Q: What is the target, and where does the binder sit on it?

A: It is DNA-directed RNA polymerase subunit Rpo11 from a Thermoproteota archaeon. The site spans its N-terminal strands, a helix and the loop leading into that helix. All structures and outcomes here are computed, so experiments might tell a different story.

Q: The target sequence is: MEIIVKERTENSLLLTFKGIDLGFLYLLARELLENKNVTNAWARKPHFLIDEVEFFIATKEEDPLKIIDEKIKEIQNKFLKLKKDIEKIAKI

The starting nanobody is: QVQLQESGGGLVQAGGSLRLSCAASGSISGILIMGWYRQAPGKQRELLASILSFGIILYADSVKDRFTISRDNAKNTVYLQINSLKPEDTAVYYCNSYVLTSSGTIGRYWGQGTQVTVSS

The predicted pose of the binder on its target:
């Protein structure tokens, strides 16, 4: 997976992803929009034949890079908890 | 207090390489994000590369094939290998980091910068 920063301001970040599913980036954008500091977030595939997905985030005050990092941690922790809960059920 | 110190800059001929280092020191409980920026005279500071908390790496399009970011977690140090240098790469190179301090706060810190000058 390759991630390229196409544009960055203090409050916005435009990324290009290669080697990732568009559906995952839709989920990430949706999760980011739940944060009150996020004013806009979206993912799109500008050309269906090219392995490239664009991803955008804009914020009020916080650095978009920090907000993305925090959200990825949050999602990962949710999956770790789900894994533990499933393992506990399997021991019954 | 947290301090960031860059090193490894200098004067180099076009086509050459440098390895920049940035060491974080002070009251640190964890380093979340480390990155490299540069600012040329008369231009705005630009992000070159960043390593996120889980090792996710981002590069600016302008440098993705020539620059490589890496980190040594044991030393709280980030590196930027800068290859195939051009006169247009002449700038002050800054280290930036988000750090969880020993007091439990997260702060954003900048180094003093290190000059890279590329002659033709």
């Amino acid at each position: 997976m390759e991630i390229i920063v196409k544009e960055r301001t203090e409050n916005s970040l435009l990324l290009t992803f290669k080697g990732i599913d568009l559906g995952f980036l839709y989920l990430l954008a949706r999760e980011l929009l739940e944060n009150k500091n996020v004013t806009n977030a979206w993912a799109r595939k500008p050309h269906f034949l090219i392995d490239e997905v664009e991803f955008f985030i804009a914020t009020k005050e916080e650095d978009p890079l920090k907000i993305i990092d925090e959200k990825i941690k949050e999602i990962q922790n949710k999956f770790l908890k789900l894994k533990k809960d499933i393992e506990k059920i399997a021991k019954i | 207090q947290v301090q960031l110190q860059e090193s490894g800059g200098g004067l180099v001929q076009a086509g050459g390489s440098l390895r920049l280092s940035c060491a974080a020191s002070g009251s640190i409980s964890g380093i979340l994000i480390m990155g490299w920026y540069r600012q040329a005279p008369g231009k705005q500071r630009e992000l070159l590369a960043s390593i996120l908390s889980f090792g996710i790496i981002l590069y600016a399009d302008s440098v993705k094939d020539r620059f490589t970011i890496s980190r040594d977690n044991a030393k709280n140090t980030v590196y930027l290998q800068i290859n195939s240098l051009k006169p247009e790469d002449t700038a002050v190179y800054y280290c930036n980091s988000y750090v969880l301090t020993s007091s439990g706060t997260i702060g954003r810190y900048w180094g003093q910068g290190t000059q890279v000058t590329v002659s033709s």

With each chain numbered sequentially, how do they meet?

A: The binder's CDR2 pairs with a target strand and reaches the helix, CDR1 rests on the helix, and CDR3 meets the loop around target Asp63. Each round is compared with the reference, the best design so far.

Q: Is Ile57 to Thr in the binder's CDR2 likely to strengthen binding?

A: No, it probably weakens it, so the reference stays. Ile57 only grazes target Ile3, and the variant has no reliable pose. So faint a contact does not explain the loss.

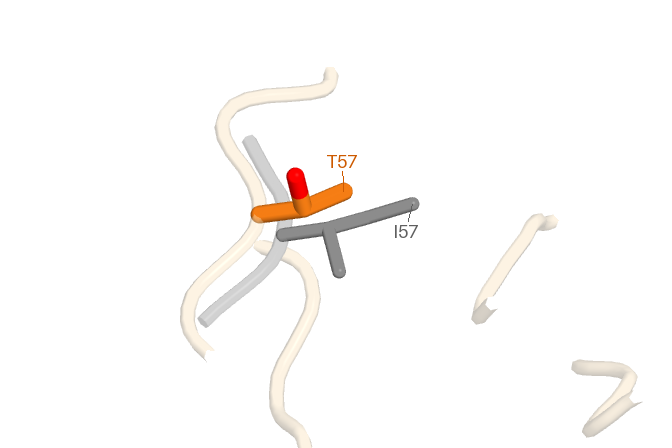
Ile57 to Thr, with the old side chain gray and the new one orange; target residues, blue in close-ups, are too distant to appear here. Only one of the repeated predictions is pictured each time, with dashes for its possible hydrogen bonds; the discussion ignores those that don't recur across predictions.

Q: Is the Ser53 to Met variant, also in CDR2, a stronger binder?

A: No, it is predicted to be weaker. Ser53 hydrogen-bonds to target Asp69 and Lys73, and its backbone also bonds to Asp69. The variant's placement is uncertain, perhaps because methionine is larger and lacks the hydroxyl.

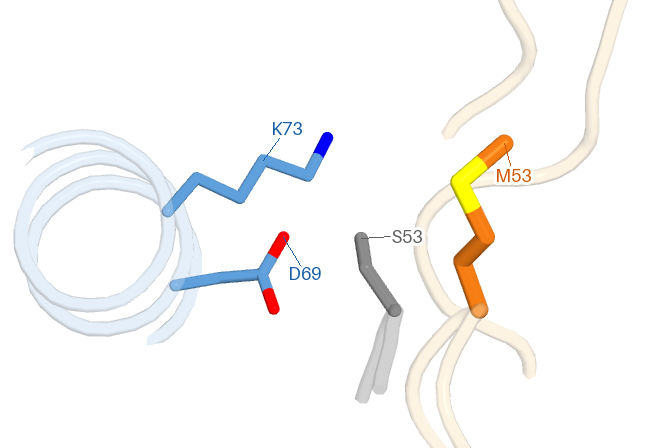
Ser53 to Met, overlaid on the reference pose beside target Asp69 and Lys73.

Q: Would Ser53 to Tyr, Phe54 to Ser and Leu58 to Val together gain or lose affinity?

A: They are expected to lose it. Besides altering Ser53, they shrink Phe54, which lies against target Lys73 and Gln76, and Leu58, which covers target Ile3, Val5 and Leu15. No dependable pose emerges. Reduced packing is plausible, but no single substitution can be blamed.

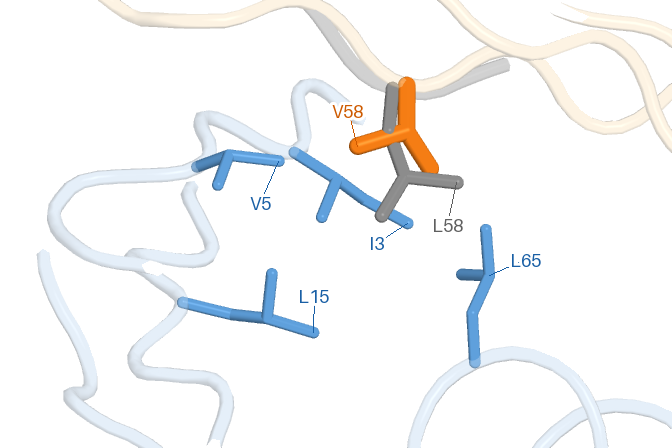
Leu58 to Val, overlaid on the reference pose beside target Ile3, Val5, Leu15 and Leu65.

Q: What is the effect of Gly30 to Glu and Ile31 to Val in CDR1, with Ser102 to Arg in CDR3?

A: Positive, by prediction, and all three enter the reference. None of the old residues holds a steady contact, nor does Val31 or Arg102. Glu30 forms a salt bridge with target Lys73, a possible contributor that is not tested alone.

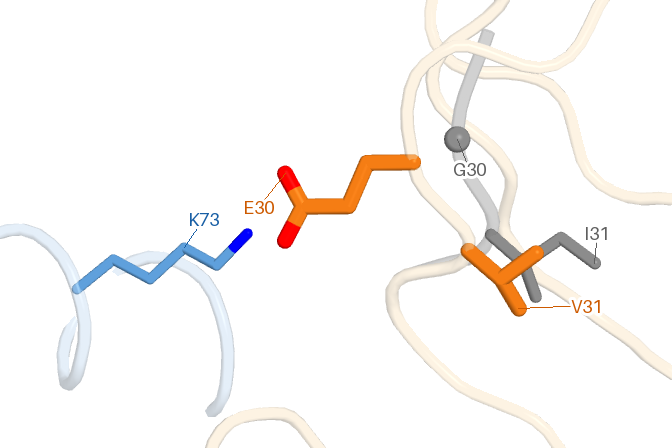
Gly30 to Glu and Ile31 to Val, with target Lys73.

Q: Is a variant with Glu30 to Gln, Ser53 to Trp and Tyr98 to Trp worse at binding than this reference?

A: Yes, it is predicted to be far worse, with no trustworthy pose. It removes the charge paired with target Lys73, the serine hydroxyl near Asp69, and the CDR3 tyrosine that hydrogen-bonds to target Asp63. Any of these could matter.

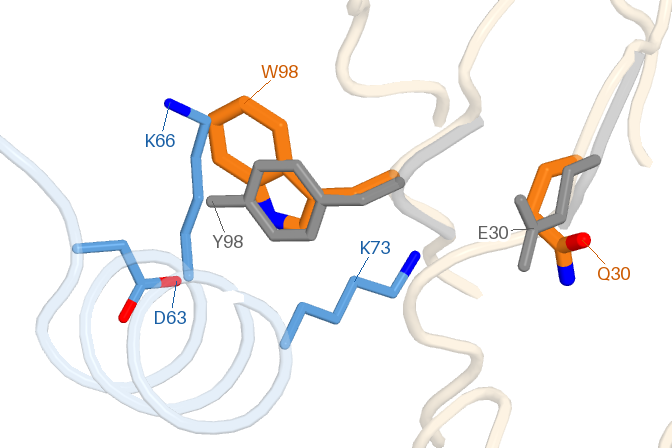
Tyr98 to Trp and Glu30 to Gln, overlaid on the reference pose beside target Asp63, Lys66 and Lys73.

Q: Does Ile57 to Met with Tyr98 to Glu help or hurt?

A: It hurts modelled binding badly and leaves the pose unresolved. Ile57 makes little contact, whereas Tyr98 leans on target Asp63 and Lys66. Glutamate loses the ring and might repel Asp63, though Met57 could share the blame.

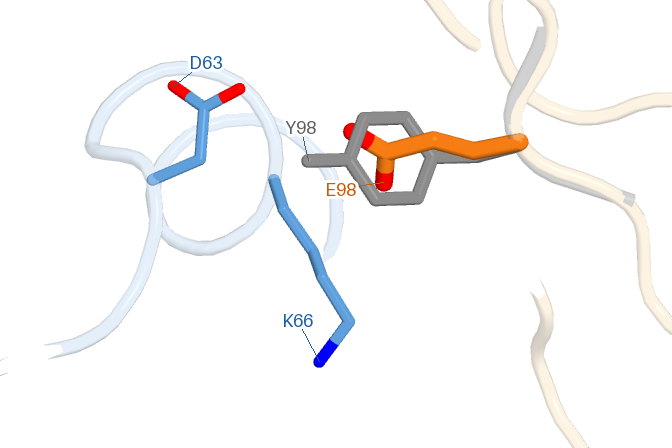
Tyr98 to Glu, overlaid on the reference pose beside target Asp63 and Lys66.

Q: Is Ile57 to Thr, now with Ile106 to Thr in CDR3, likely to strengthen binding?

A: Yes, that is the prediction, and both are kept. Ile106 only brushes target Lys66 and Glu70, while Thr106 settles against Lys66. Binder Ile33 also gains packing against target Leu65 and Lys66. Thr57 still hardly reaches target Ile3. Since it hurts alone in the starting design, Thr106 or the changed background may make the difference.

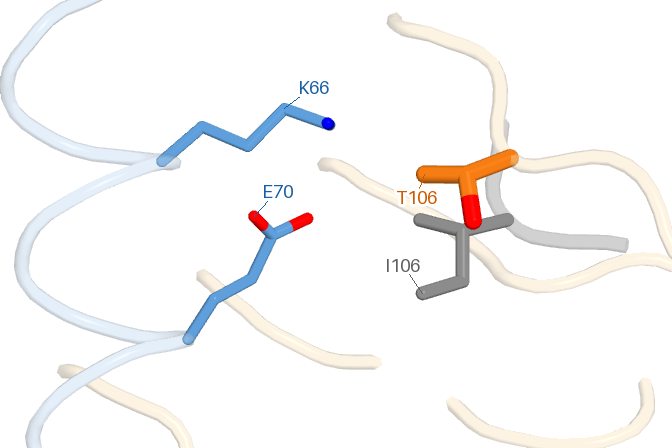
Ile106 to Thr, with target Lys66 and Glu70.

Q: Do Leu58 to Tyr, Tyr98 to Trp and Arg108 to Glu make a stronger binder?

A: No, a far weaker one is predicted, and it cannot be placed reliably. Tyrosine may crowd the hydrophobic patch that Leu58 covers. Meanwhile, target Asp63 loses its hydrogen-bond partner, Tyr98, and its salt-bridge partner, Arg108 in CDR3.

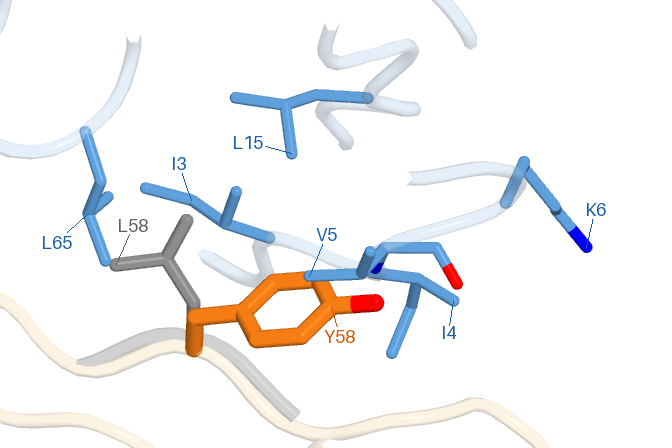
Leu58 to Tyr, overlaid on the reference pose near target Ile3, Val5, Leu15 and Leu65.

Q: Is Ser53 to Arg with Tyr59 to Leu likely to gain or lose affinity?

A: It is expected to lose a great deal. Arg53 forms a salt bridge with target Asp69 and touches Lys73, but serine's hydrogen bonds to Asp69 disappear. Leu59 keeps CDR2's backbone pairing with target Ile3 and Val5. The bridge may be a poor trade for those hydrogen bonds, although losing the tyrosine could also matter.

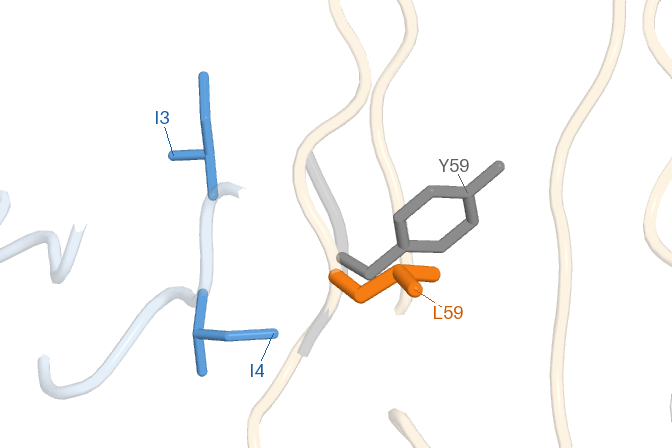
Tyr59 to Leu, with target Ile3 and Ile4.

Q: What is the effect of Tyr98 to Phe alone?

A: Strongly negative, as computed. The ring still rests against target Asp63 and Lys66, but the hydrogen bond to Asp63 is gone. Only a hydroxyl differs, which suggests that this bond matters greatly.

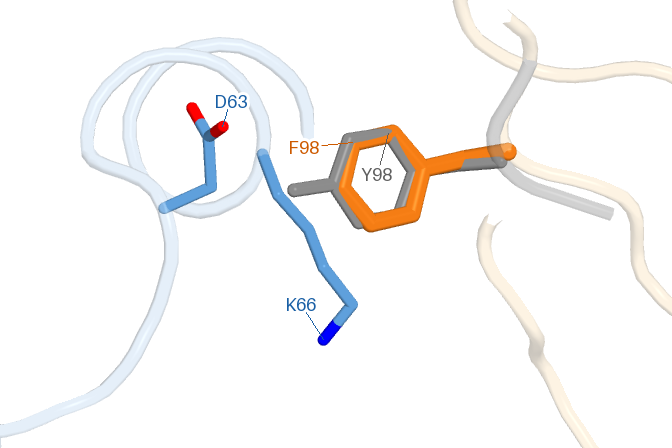
Tyr98 to Phe, with target Asp63 and Lys66.

Q: Is a variant with Glu30 to Trp, Ile33 to Lys and Ser50 to Trp worse than the reference?

A: Yes, its predicted binding is far worse and its pose uncertain. Trp30 cannot form the salt bridge to target Lys73. Lysine puts a charge where Ile33 nestles against target Leu65, Lys66 and Asp69, and tryptophan may not fit where CDR2's Ser50 skims Leu65. These effects cannot be separated.

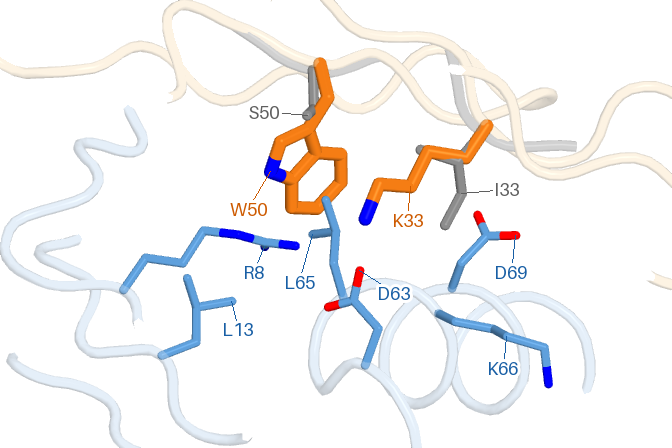
Ile33 to Lys and Ser50 to Trp, overlaid on the reference pose near target Leu65, Lys66 and Asp69.

Q: Does Glu30 to Ser with Arg108 to Gln help or hurt?

A: It hurts predicted binding greatly, and no convincing pose remains. The pair removes the charges that bridge to target Lys73 and Asp63, but this does not show that either bridge is essential by itself.

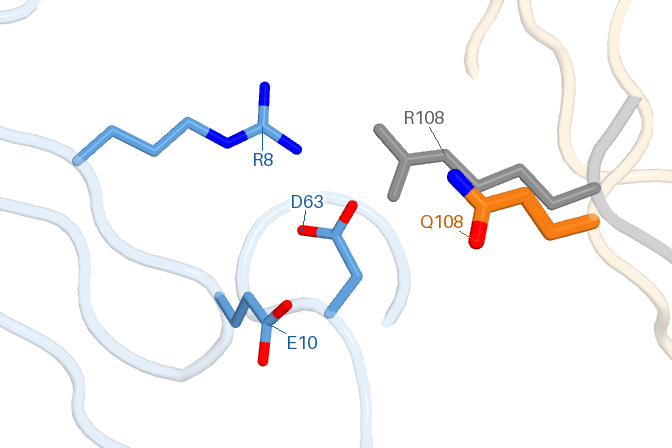
Arg108 to Gln, with target Arg8, Glu10 and Asp63.

Q: Is Phe54 to Leu likely to strengthen binding?

A: Yes, a large gain is predicted, and this becomes the reference. Leucine keeps the contacts with target Lys73 and Gln76 and adds Ile72, so its branched shape may fit the helix better than a flat ring. Binder Ser53 now lies against Lys73, and the gain comes even though binder Glu30 loses its salt bridge there.

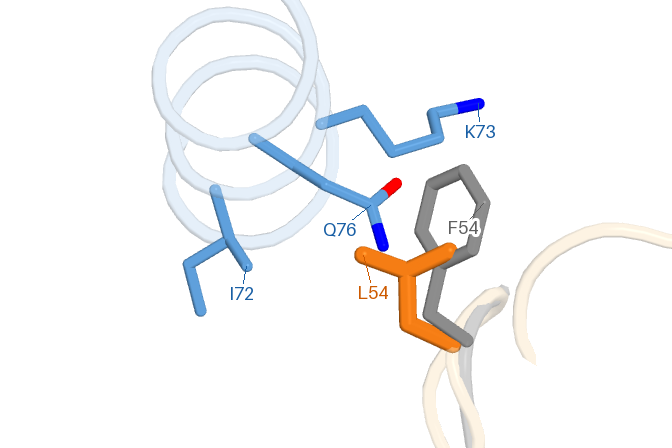
Phe54 to Leu, with target Ile72, Lys73 and Gln76.

Q: Is the Leu52 to Arg variant, in CDR2, a stronger binder?

A: No, it is modelled as far weaker, without a settled pose. Leu52 sits against target Asp69. Arginine offers the opposite charge to that aspartate, but may be too long for the space.

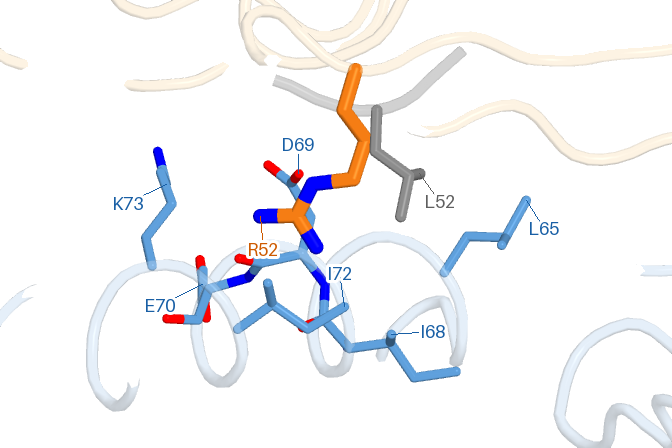
Leu52 to Arg, overlaid on the reference pose near target Leu65, Ile68, Asp69 and Ile72.

Q: Is Arg108 to His likely to gain or lose affinity?

A: Neither; predicted affinity holds, and the reference keeps arginine. Arg108 bridges to target Asp63 but also sits near the positive target Arg8, while histidine makes no lasting contact. Losing an attraction and a repulsion together may cancel out.

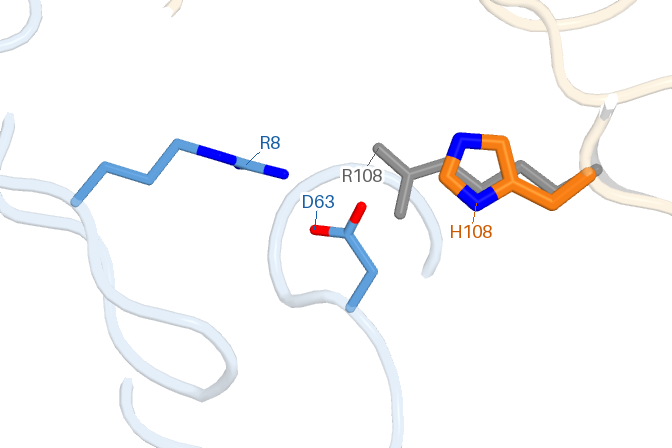
Arg108 to His, with target Arg8 and Asp63.

Q: What is the effect of Leu54 to Arg?

A: Sharply negative in the prediction, with no clear placement. Leucine's fit against target Ile72, Lys73 and Gln76 is presumably lost, and Lys73 may repel the new positive charge.

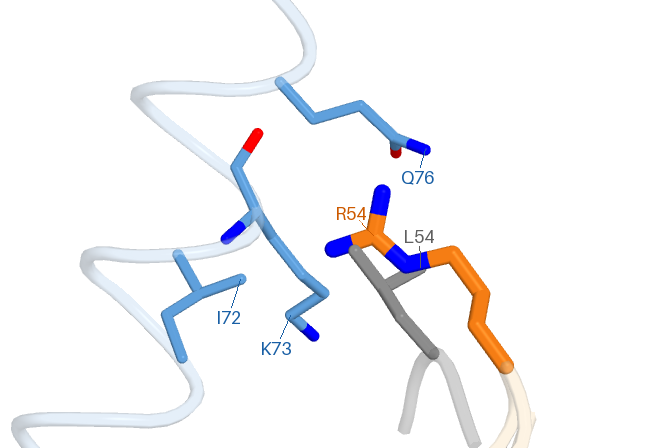
Leu54 to Arg, overlaid on the reference pose beside target Ile72, Lys73 and Gln76.

Q: Is Leu54 to Asn with Tyr98 to Asn worse than the reference?

A: Yes, it is expected to bind far worse, and its pose is doubtful. Asn54 is polar where leucine meets target Ile72, and Asn98 may be too short to reach target Asp63. Either could be responsible.

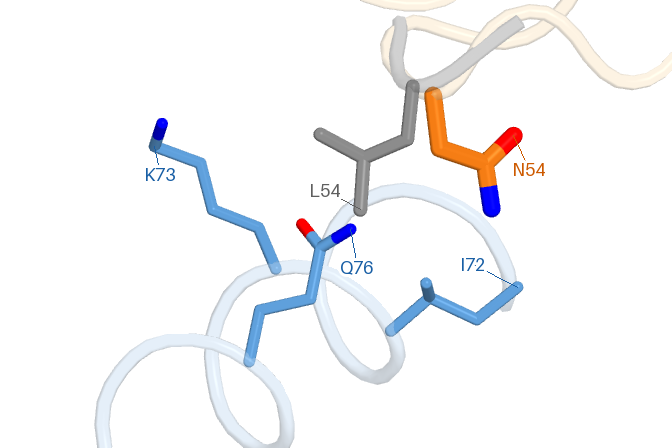
Leu54 to Asn, with target Ile72, Lys73 and Gln76.

Q: Does Met34 to Trp, in CDR1, help or hurt?

A: Neither, by prediction, so methionine stays. Neither side chain steadily touches the target. Binder Leu52 loses its contact with target Asp69 at no evident cost.

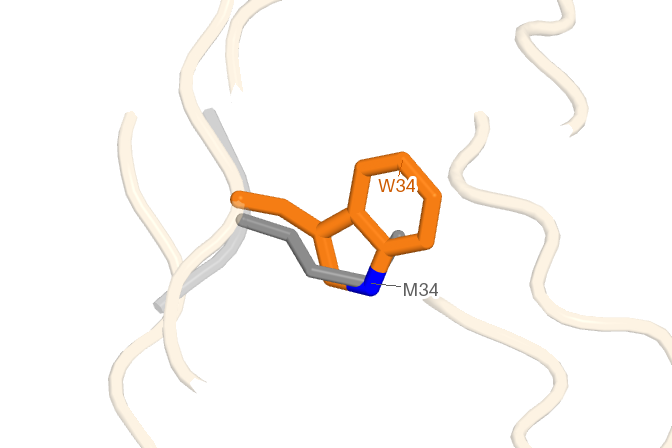
Met34 to Trp, with no target residue near enough to draw.

Q: Which design is best overall?

A: The one carrying Gly30 to Glu, Ile31 to Val, Phe54 to Leu, Ile57 to Thr, Ser102 to Arg and Ile106 to Thr. It is predicted to bind far better than the start, with a confidently modelled interface.

Its sequence is: QVQLQESGGGLVQAGGSLRLSCAASGSISEVLIMGWYRQAPGKQRELLASILSLGITLYADSVKDRFTISRDNAKNTVYLQINSLKPEDTAVYYCNSYVLTRSGTTGRYWGQGTQVTVSS

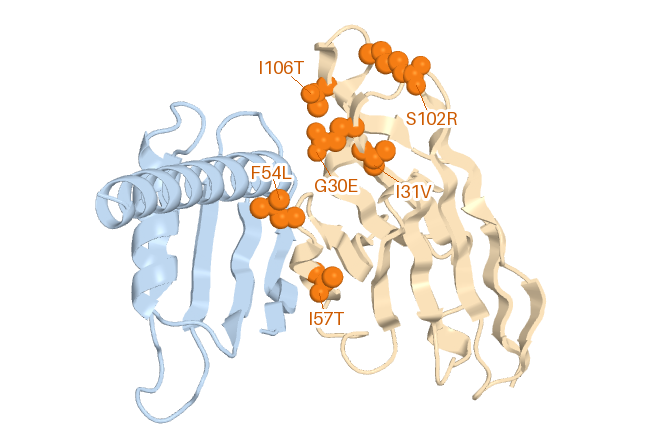
The final complex, with the target pale blue, the binder pale orange and the side chains that differ from the start as orange spheres.

Q: What does this target want from a binder?

A: Along the helix, the predictions favor leucine at binder position 54 against target Ile72, a small hydrogen-bonding serine at 53 facing target Asp69, and nonpolar Ile33 and Leu52 nearby. At target Asp63 they favor Tyr98 with its hydroxyl, while position 108 accepts arginine or histidine. On the strands, the best design keeps Leu58 over the hydrophobic patch and Tyr59's backbone pairing, though neither is tested alone.

The predictions disfavor larger residues at 53, arginine at 52 or 54, and replacing Tyr98. Close fit and well-placed hydrogen bonds appear to count for more here than added salt bridges.